The target was a type 1 periplasmic binding fold superfamily protein from Bacteroidota.

Target sequence: MKTENTILKNIKKASLIALSSIALISCSDDDDAPEAINDEEVITTVIIELTPQAGGTAVTLMSKDDDGTNGPNAPVVTVENLAANTTYNGTITLLNETESPAEDITLEVEEEDDEHQFFYTVSGAISGTEYTDIDEDGNPVGITFTLSTGDAGAATLGVTLRHEPKKPNDGTTADAGGATDVEQTFSFDVE

Starting minibinder: QSSLLAALLSSGGGLSSKERKYIRKMYALKRFLKIPLMKRIRKMIKLLEARLAKTKDKKERKKTTKKIAKYQKMLERVRKKLQKYISQ

Modelled complex:
Amino acid sequence: MKTENTILKNIKKASLIALSSIALISCSDDDDAPEAINDEEVITTVIIELTPQAGGTAVTLMSKDDDGTNGPNAPVVTVENLAANTTYNGTITLLNETESPAEDITLEVEEEDDEHQFFYTVSGAISGTEYTDIDEDGNPVGITFTLSTGDAGAATLGVTLRHEPKKPNDGTTADAGGATDVEQTFSFDVE
Amino acid sequence: QSSLLAALLSSGGGLSSKERKYIRKMYALKRFLKIPLMKRIRKMIKLLEARLAKTKDKKERKKTTKKIAKYQKMLERVRKKLQKYISQ
């Protein structure tokens, strides 16, 4: 009785393996080796573009990590200075530039907008930020925002992307919870 | 807010004029957000298809084909959400 069940399990396993092999042989791309690449969620590049509401030249804050956020190298951060007493329209973009063409990871955030939120933290000559977008449930996302500067001085802008945060929340990562997908701080001057 | 919409839809009818207006506005918002997203996903698929047409390397062709399939699945999930919002 036990021996019969073991034989039947082995016959079913062999049939499943044979069906899998037949499916591979029937595939039009017969020389495909299994790819161990699981890189859909690699984020190499964080871009914040800030456009003055009154008009003028946009400024860019960029973090570029050659190996992705999980690689051994620190990111290369490039910033431009902001104007004092100015309100900017901000947009964030997340890219995987290990691919050609580069992948726009922001599409994943938008597709699951009710499961994502960006959190902005500021210091120094930045007077504040405000969300300007909403998800499908009417809660903030943070792909677009405003940023206001005060008098000239040093400033920082921190951005954190949370996956599966509590929504709505009080605008802090402590209340929101979730898992951190991206965390980057930009240091620059307001002039 | 999703739970308010779900509660209204499961009430079994007898909705007030204000409640019907709220439901229409929420579904219009859901559709409005998904249509531009579908356009951008289709653009990404077109870029990858163009890459695939130019690529001869077997590993790069397989990787590109997997990425196309990823975005096709994403597009299908968004399309299903859009159809659900239209039918509500």
């Amino acid at each position: 009785m036990k021996t019969e069940n073991t034989i039947l399990k082995n016959i079913k396993k062999a049939s499943l393996i044979a069906l899998s092999s037949i499916a591979l042989i029937s595939c039009s791309d017969d020389d495909d080796a299994p790819e161990a690449i699981n890189d859909e969620e690699v984020i190499t590049t964080v871009i914040i573009e800030l456009t003055p509401q009154a008009g003028g030249t946009a400024v860019t804050l960029m973090s570029k990590d050659d190996d992705g956020t999980n690689g051994p190298n620190a990111p290369v951060v490039t910033v431009e200075n902001l104007a004092a007493n100015t309100t900017y329209n901000g947009t964030i973009t997340l890219l995987n530039e290990t691919e050609s063409p580069a992948e726009d990871i922001t599409l994943e955030v938008e597709e699951e907008d009710d499961e994502h939120q960006f959190f902005y933290t500021v210091s120094g000559a930045i007077s504040g930020t405000e969300y300007t977008d909403i998800d499908e449930d009417g809660n903030p996302v943070g792909i677009t925002f405003t940023l206001s500067t005060g008098d000239a001085g040093a400033a920082t802008l921190g951005v954190t992307l949370r996956h599966e945060p509590k929504k709505p929340n009080d605008g802090t990562t402590a209340d929101a919870g979730g898992a951190t997908d991206v965390e980057q701080t930009f240091s620059f001057d307001v002039e | 807010q999703s739970s308010l919409l779900a509660a209204l839809l499961s009430s079994g009818g007898g909705l007030s004029s204000k409640e019907r207006k709220y439901i229409r506005k929420m579904y219009a918002l859901k559709r409005f957000l998904k249509i531009p997203l579908m356009k951008r996903i289709r653009k990404m698929i077109k870029l990858l298809e163009a890459r695939l047409a130019k690529t001869k390397d077997k590993k790069e062709r397989k990787k590109t084909t997997k990425k196309i399939a990823k975005y096709q699945k994403m597009l299908e999930r968004v399309r299903k959400k859009l159809q659900k919002y239209i039918s509500q």

All structures were computed, and each effect was inferred by comparing predicted interfaces, not measured.

The first trial combined M44P, L47K and K58R. In the binder's second helix, Met44 had rested on the target's Pro101 and Leu47 had grazed it; Lys58, in the third helix, had no lasting contact. In this variant, the predicted interaction was weakened. The binder shifted, Pro44 only brushed the target's Leu107, and binder residues Lys67 and Tyr71 lost their bonds to Glu103. Proline may have distorted the helix, though no swap was tested alone.

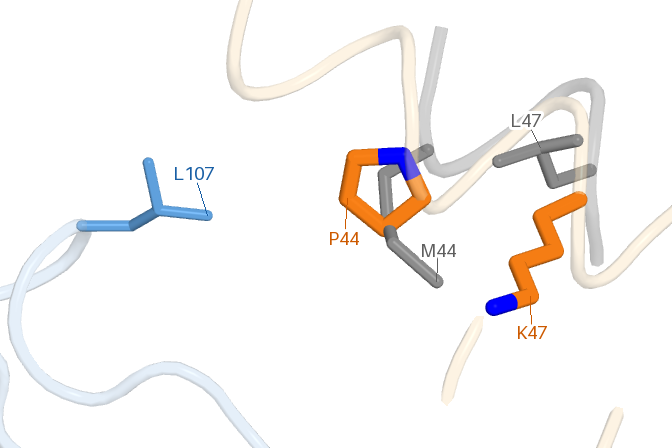
M44P and L47K near target Leu107, with old side chains gray, new ones orange and target residues blue. Here and below, any dashes link polar atoms that lie close in one sampled model; the discussion ignores those that don't recur across predictions.

The second trial made L37K, R51K and R77K. The binder's Leu37 had lain against Leu107 and Glu110, Arg51 against Ser100 and Pro101, and Arg77 had paired with Glu111. In terms of predicted binding, this was a step backward from the incumbent, the best design so far. Lys37 added a salt bridge to the target's Glu111 and Lys77 kept one, but packing was lost at binder positions 51, 67 and 78. The added charge pair apparently could not compensate.

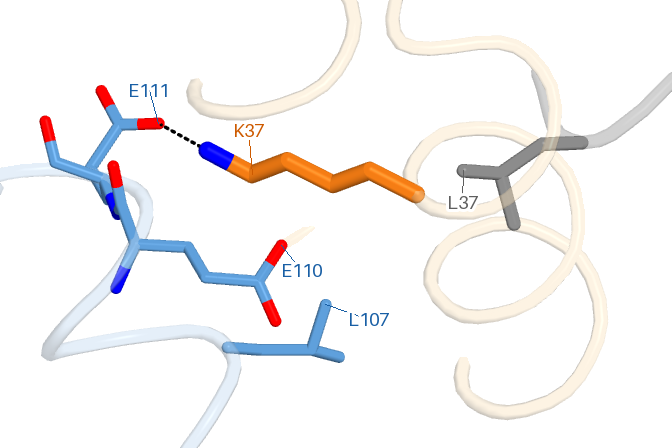
L37K beside target Leu107, Glu110 and Glu111.

Next came K66S, at a third-helix lysine that skimmed the target's Glu35 and Ile37. Bearing this swap, the binder was predicted to bind with essentially unchanged strength. Ser66 made no lasting contact, suggesting that the lysine had contributed little.

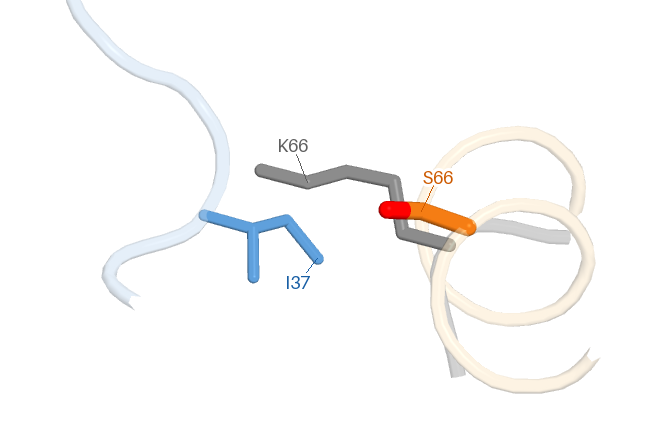
K66S near target Ile37.

The fourth trial joined K34R, L47H and K81L. The binder's Lys34 had formed salt bridges with Asp113 and Glu136, Lys81 had paired with Glu136, and Leu47 had grazed Pro101. This set was flagged as probably far looser than the incumbent. No reliable binding arrangement emerged. Removing a positive charge beside an acidic loop was a plausible cause, but an unproven one.

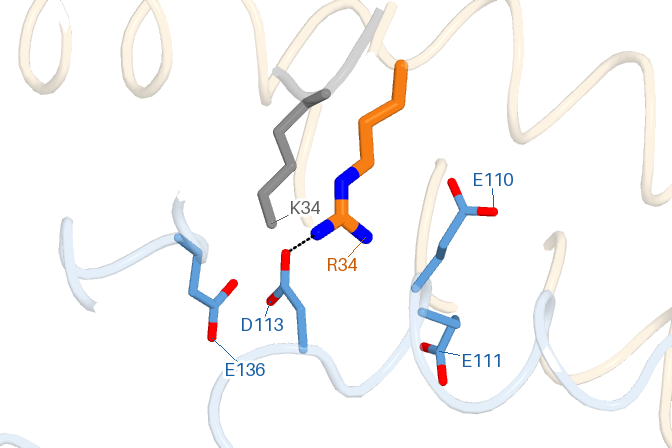
K34R with target Glu110, Glu111, Asp113 and Glu136.

L48Y replaced a second-helix leucine resting on the target's Pro101. The variant's predicted binding was stronger than the incumbent's, and the swap was carried forward. Tyr48 still covered Pro101 and also hydrogen-bonded to its backbone. Tyrosine likely suited this loop by offering both a flat face for the proline ring and a hydroxyl for the exposed main chain.

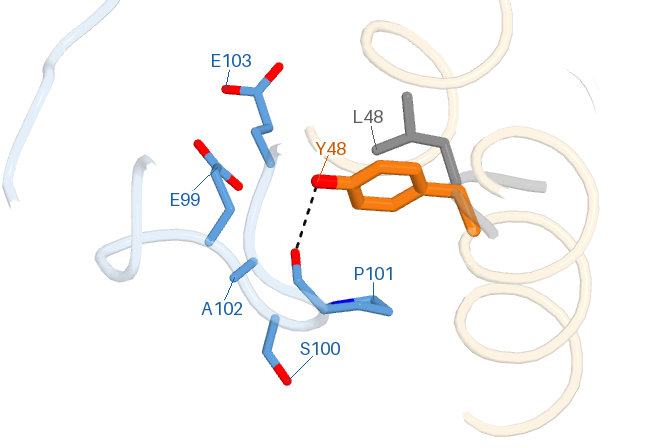
L48Y beside the target loop from Glu99 to Glu103.

The sixth trial brought K34Y, L47I and K58Y. The binder's Lys34 had bonded to Asp113, Glu136 and the Glu110 backbone, Leu47 had leaned on Pro101, and Lys58 had been free. In this variant, the modelled interaction was weakened. Tyr34 merely skirted the two acids, and the shifted binder lost Tyr48's hold on Pro101. Although salt bridges formed elsewhere, an uncharged ring was probably a poor substitute for Lys34.

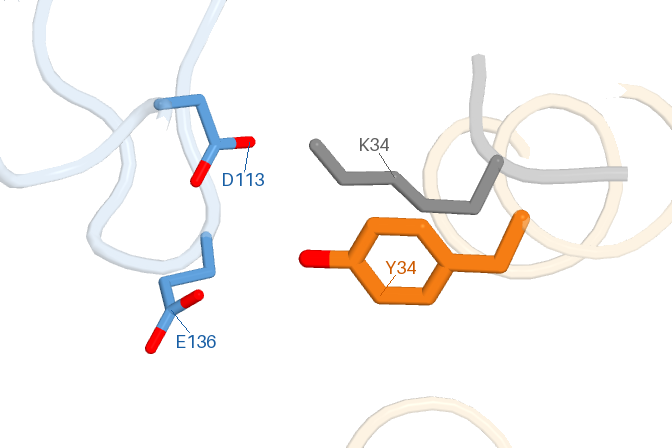
K34Y near target Asp113 and Glu136.

L5F, L33Q and Y71H followed. Leu5, in the binder's first helix, had no stable partner; Leu33 had touched Glu136, and Tyr71 had packed against and hydrogen-bonded to Glu103. For predicted binding, the trio was an improvement over the incumbent, and all three were kept. Phe5 reached the target's Ile134 and Gly138, and the binder's Met26 also settled on Ile134. Gln33 lost its contact, while His71 stayed against Glu103 without the hydrogen bond. New nonpolar packing around Ile134 may have driven the gain, though the swaps were not separated.

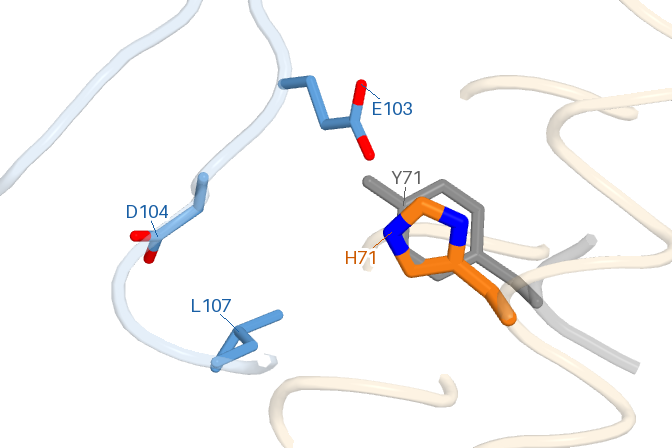
Y71H beside target Glu103, Asp104 and Leu107.

The eighth trial made F5W, K70Y and K81Y. The binder's Phe5 had covered Ile134 and Gly138, Lys70 had paired with Glu103 and Glu108, and Lys81 with Glu111. Bearing these swaps, the binder was predicted to bind much less strongly. It could not be placed with confidence. Trading two lysines for neutral rings likely cost attraction to the acidic surface, and tryptophan's bulk may also have interfered.

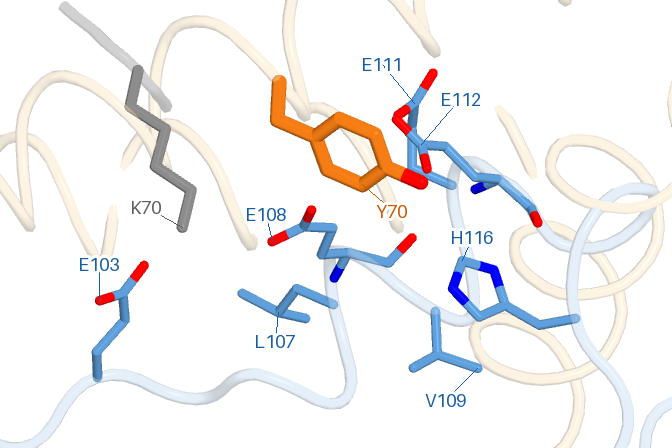
K70Y amid target residues including Glu103, Leu107, Glu108 and Glu111.

The ninth trial combined I41V, M44D and Y48D along the binder's second helix. Ile41 had grazed Leu107, Met44 had brushed Ala102 through Asp104 and Leu107, and Tyr48 had held Pro101. The variant was flagged as probably far looser than the incumbent. It adopted a different pose, with only glancing contacts from the new residues. The aspartates were presumably repelled by the acidic target, and the ring over Pro101 was gone.

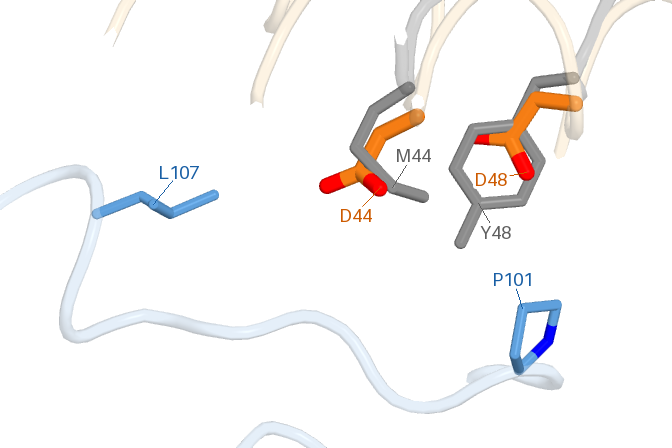
Y48D and M44D near target Pro101 and Leu107.

In the tenth trial, P36N, M44Q and R51H altered the same helix. Pro36 had no persistent contact, Met44 had the same light touches, and Arg51 had rested on the target's Pro101. Binding was computed to be stronger than the incumbent's, so all three swaps stayed. Gln44 hydrogen-bonded to the backbones of the target's Ala102 and Asp104 and packed against Leu107. His51 lay on Ser100 and Pro101, bonding to the Ser100 backbone, while Asn36 remained free. Glutamine's neutral amide seemed well suited to the exposed main chain, though the credit belonged to the set.

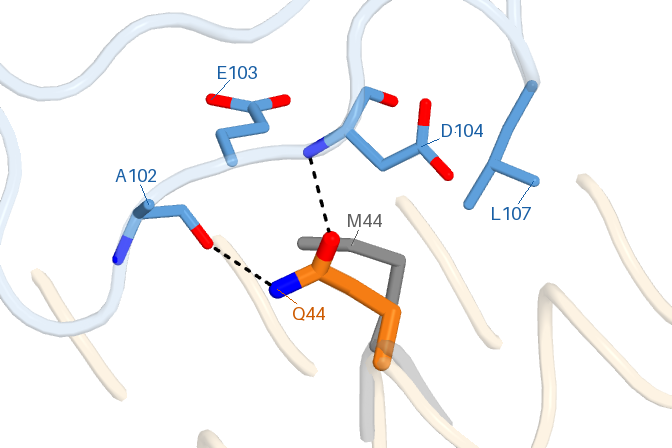
M44Q with target Ala102, Glu103, Asp104 and Leu107.

S2P changed a serine at the binder's N-terminus that just reached the target's Pro168. In the S2P variant, the predicted interaction was preserved. Pro2 let go of that contact, which had apparently mattered little, and the incumbent stood.

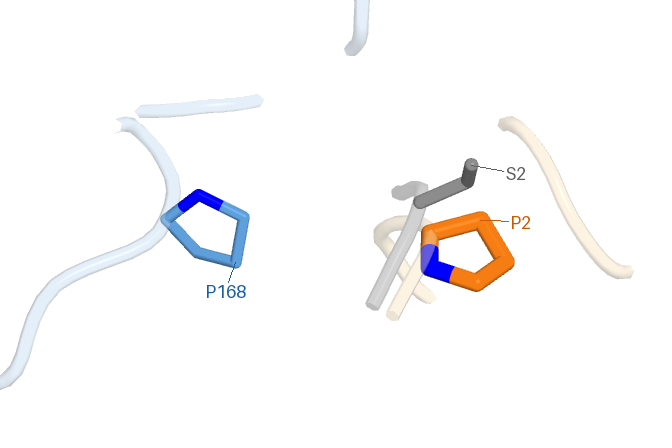
S2P near target Pro168.

L47A shortened a binder side chain lying on the target's Pro101. In terms of expected binding, it was neither a gain nor a loss. Ala47 still touched the proline, so a methyl group appeared sufficient there.

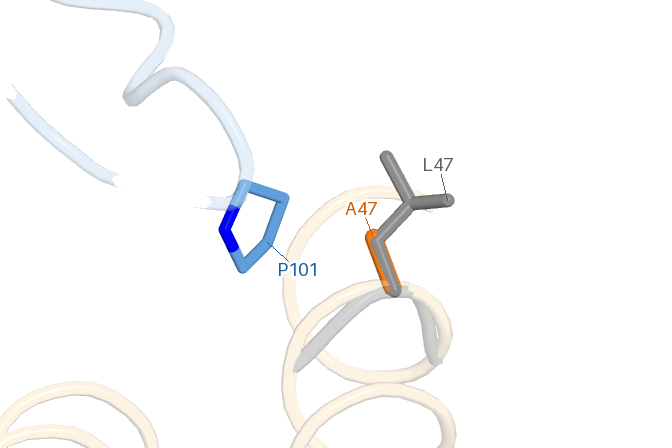
L47A beside target Pro101.

The thirteenth trial combined L47A with K46A and M74L. The binder's Leu47 had touched Pro101, Lys46 had no partner, and Met74 had spanned Leu107, Glu108 and Glu111. With these swaps, the binder was predicted to bind about as strongly as before. Leu74 kept the target's Leu107 and Glu111, and Ala47 kept Pro101, suggesting that either nonpolar residue could serve at 74.

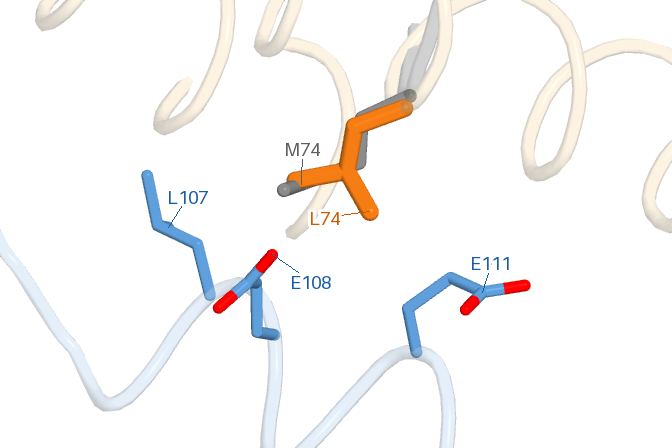
M74L against target Leu107, Glu108 and Glu111.

R24Q, K70R and K80Q came next. Of these binder residues only Lys70 had been engaged, pairing with Glu41, Glu103 and Glu108. The set was flagged as probably indistinguishable from the incumbent. Arg70 retained the target's Glu103 and Glu108, and both glutamines stayed free. Preserving the positive charge at 70 seemed enough.

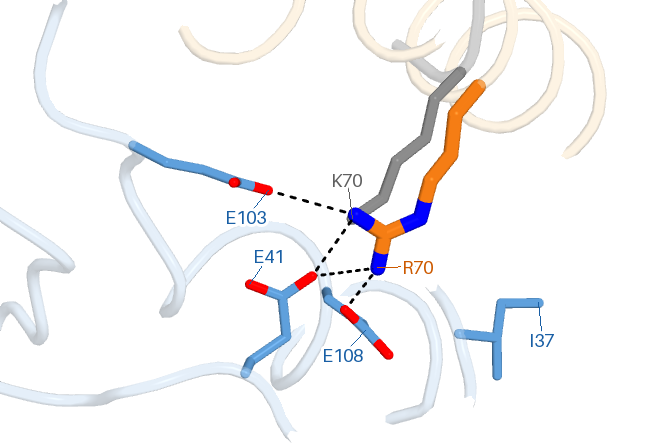
K70R with target Ile37, Glu41, Glu103 and Glu108.

K30L replaced a second-helix lysine that paired with the target's Asp113 and Glu136 and lay along the Ile134 loop. The variant's predicted binding was on par with the incumbent's. Leu30 kept only the packing on Ile134, but the binder's Lys81 picked up Glu136, which may have offset the loss.

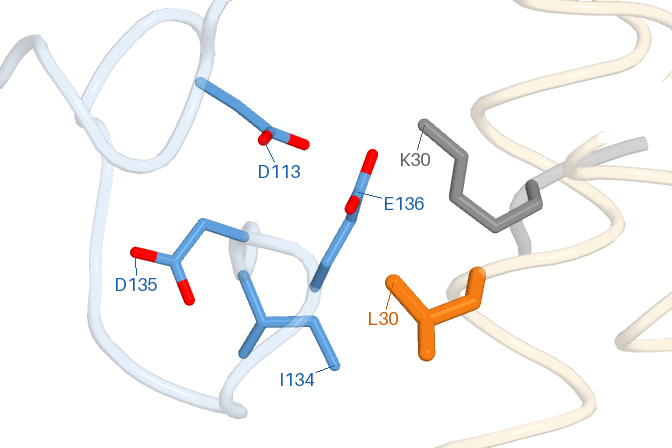
K30L near target Asp113, Ile134, Asp135 and Glu136.

The sixteenth trial made Q1E, R20K and R24K. The binder's Gln1 had skimmed the target's Pro168, and neither arginine had a steady partner. In this variant, the modelled interaction was preserved. Glu1 only brushed the target's Lys167 and Pro168, and the lysines stayed unengaged, as befitted peripheral positions.

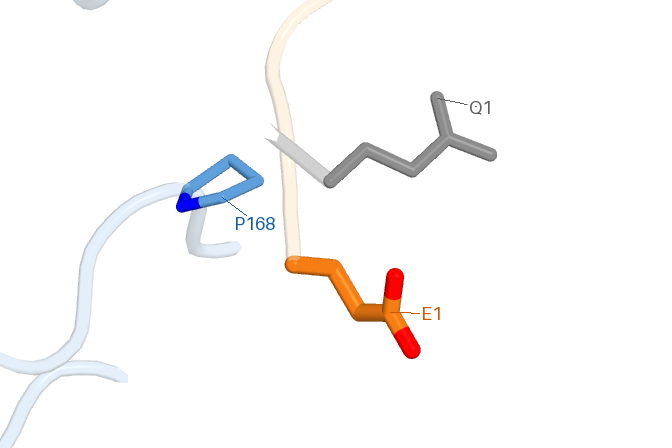
Q1E near target Pro168.

A6E changed a first-helix alanine that grazed the target's Asp137. For predicted binding, it was neither an advance nor a retreat. Glu6 pressed against Asp137 despite their like charges; the contacts did not explain why this was tolerated.

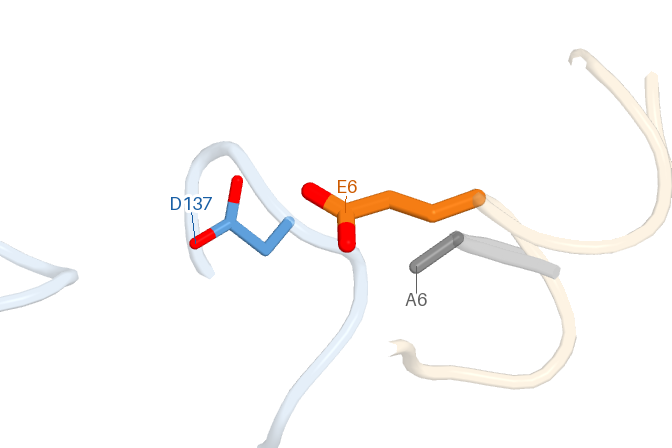
A6E beside target Asp137.

The best design was therefore that of the tenth trial, carrying L5F, L33Q, P36N, M44Q, L48Y, R51H and Y71H. Its interface was confidently modelled, and it was predicted to bind far better than the start.

Final sequence: QSSLFAALLSSGGGLSSKERKYIRKMYALKRFQKINLMKRIRKQIKLYEAHLAKTKDKKERKKTTKKIAKHQKMLERVRKKLQKYISQ

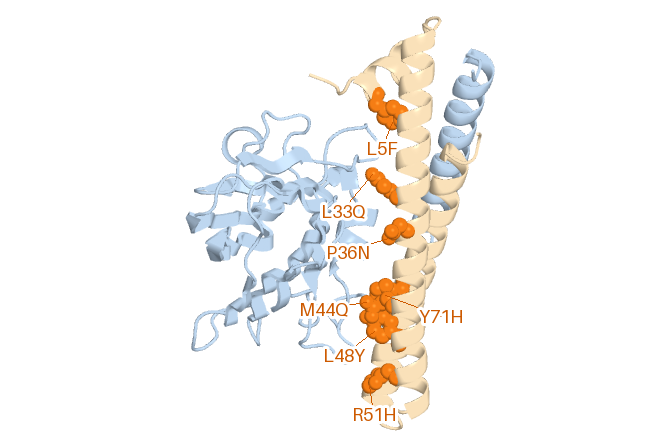
The final complex, with the target pale blue, the binder pale orange and side chains changed from the start as orange spheres.

The predictions favored a positively charged binder that also covered this acidic target's nonpolar spots. Binder positions 34, 40, 67, 70 and 77 carried lysine or arginine against the target's carboxylates, while the charge at 30 was dispensable. Leu37, Ile41 and methionine or leucine at 74 covered the target's Leu107, and Phe5, Met26 and Leu29 lined its Ile134–Gly138 loop. Along the target's Ser100–Asp104 loop, the predictions favored side chains that could both pack and hydrogen-bond to backbone: Gln44, His51 and Tyr48, the only gain shown by a lone swap. They disfavored sets that put proline at 44, aspartate at 44 and 48 or lysine at 37, or that replaced Lys34, Lys81 or the positive charge at 70, although individual blame remained uncertain.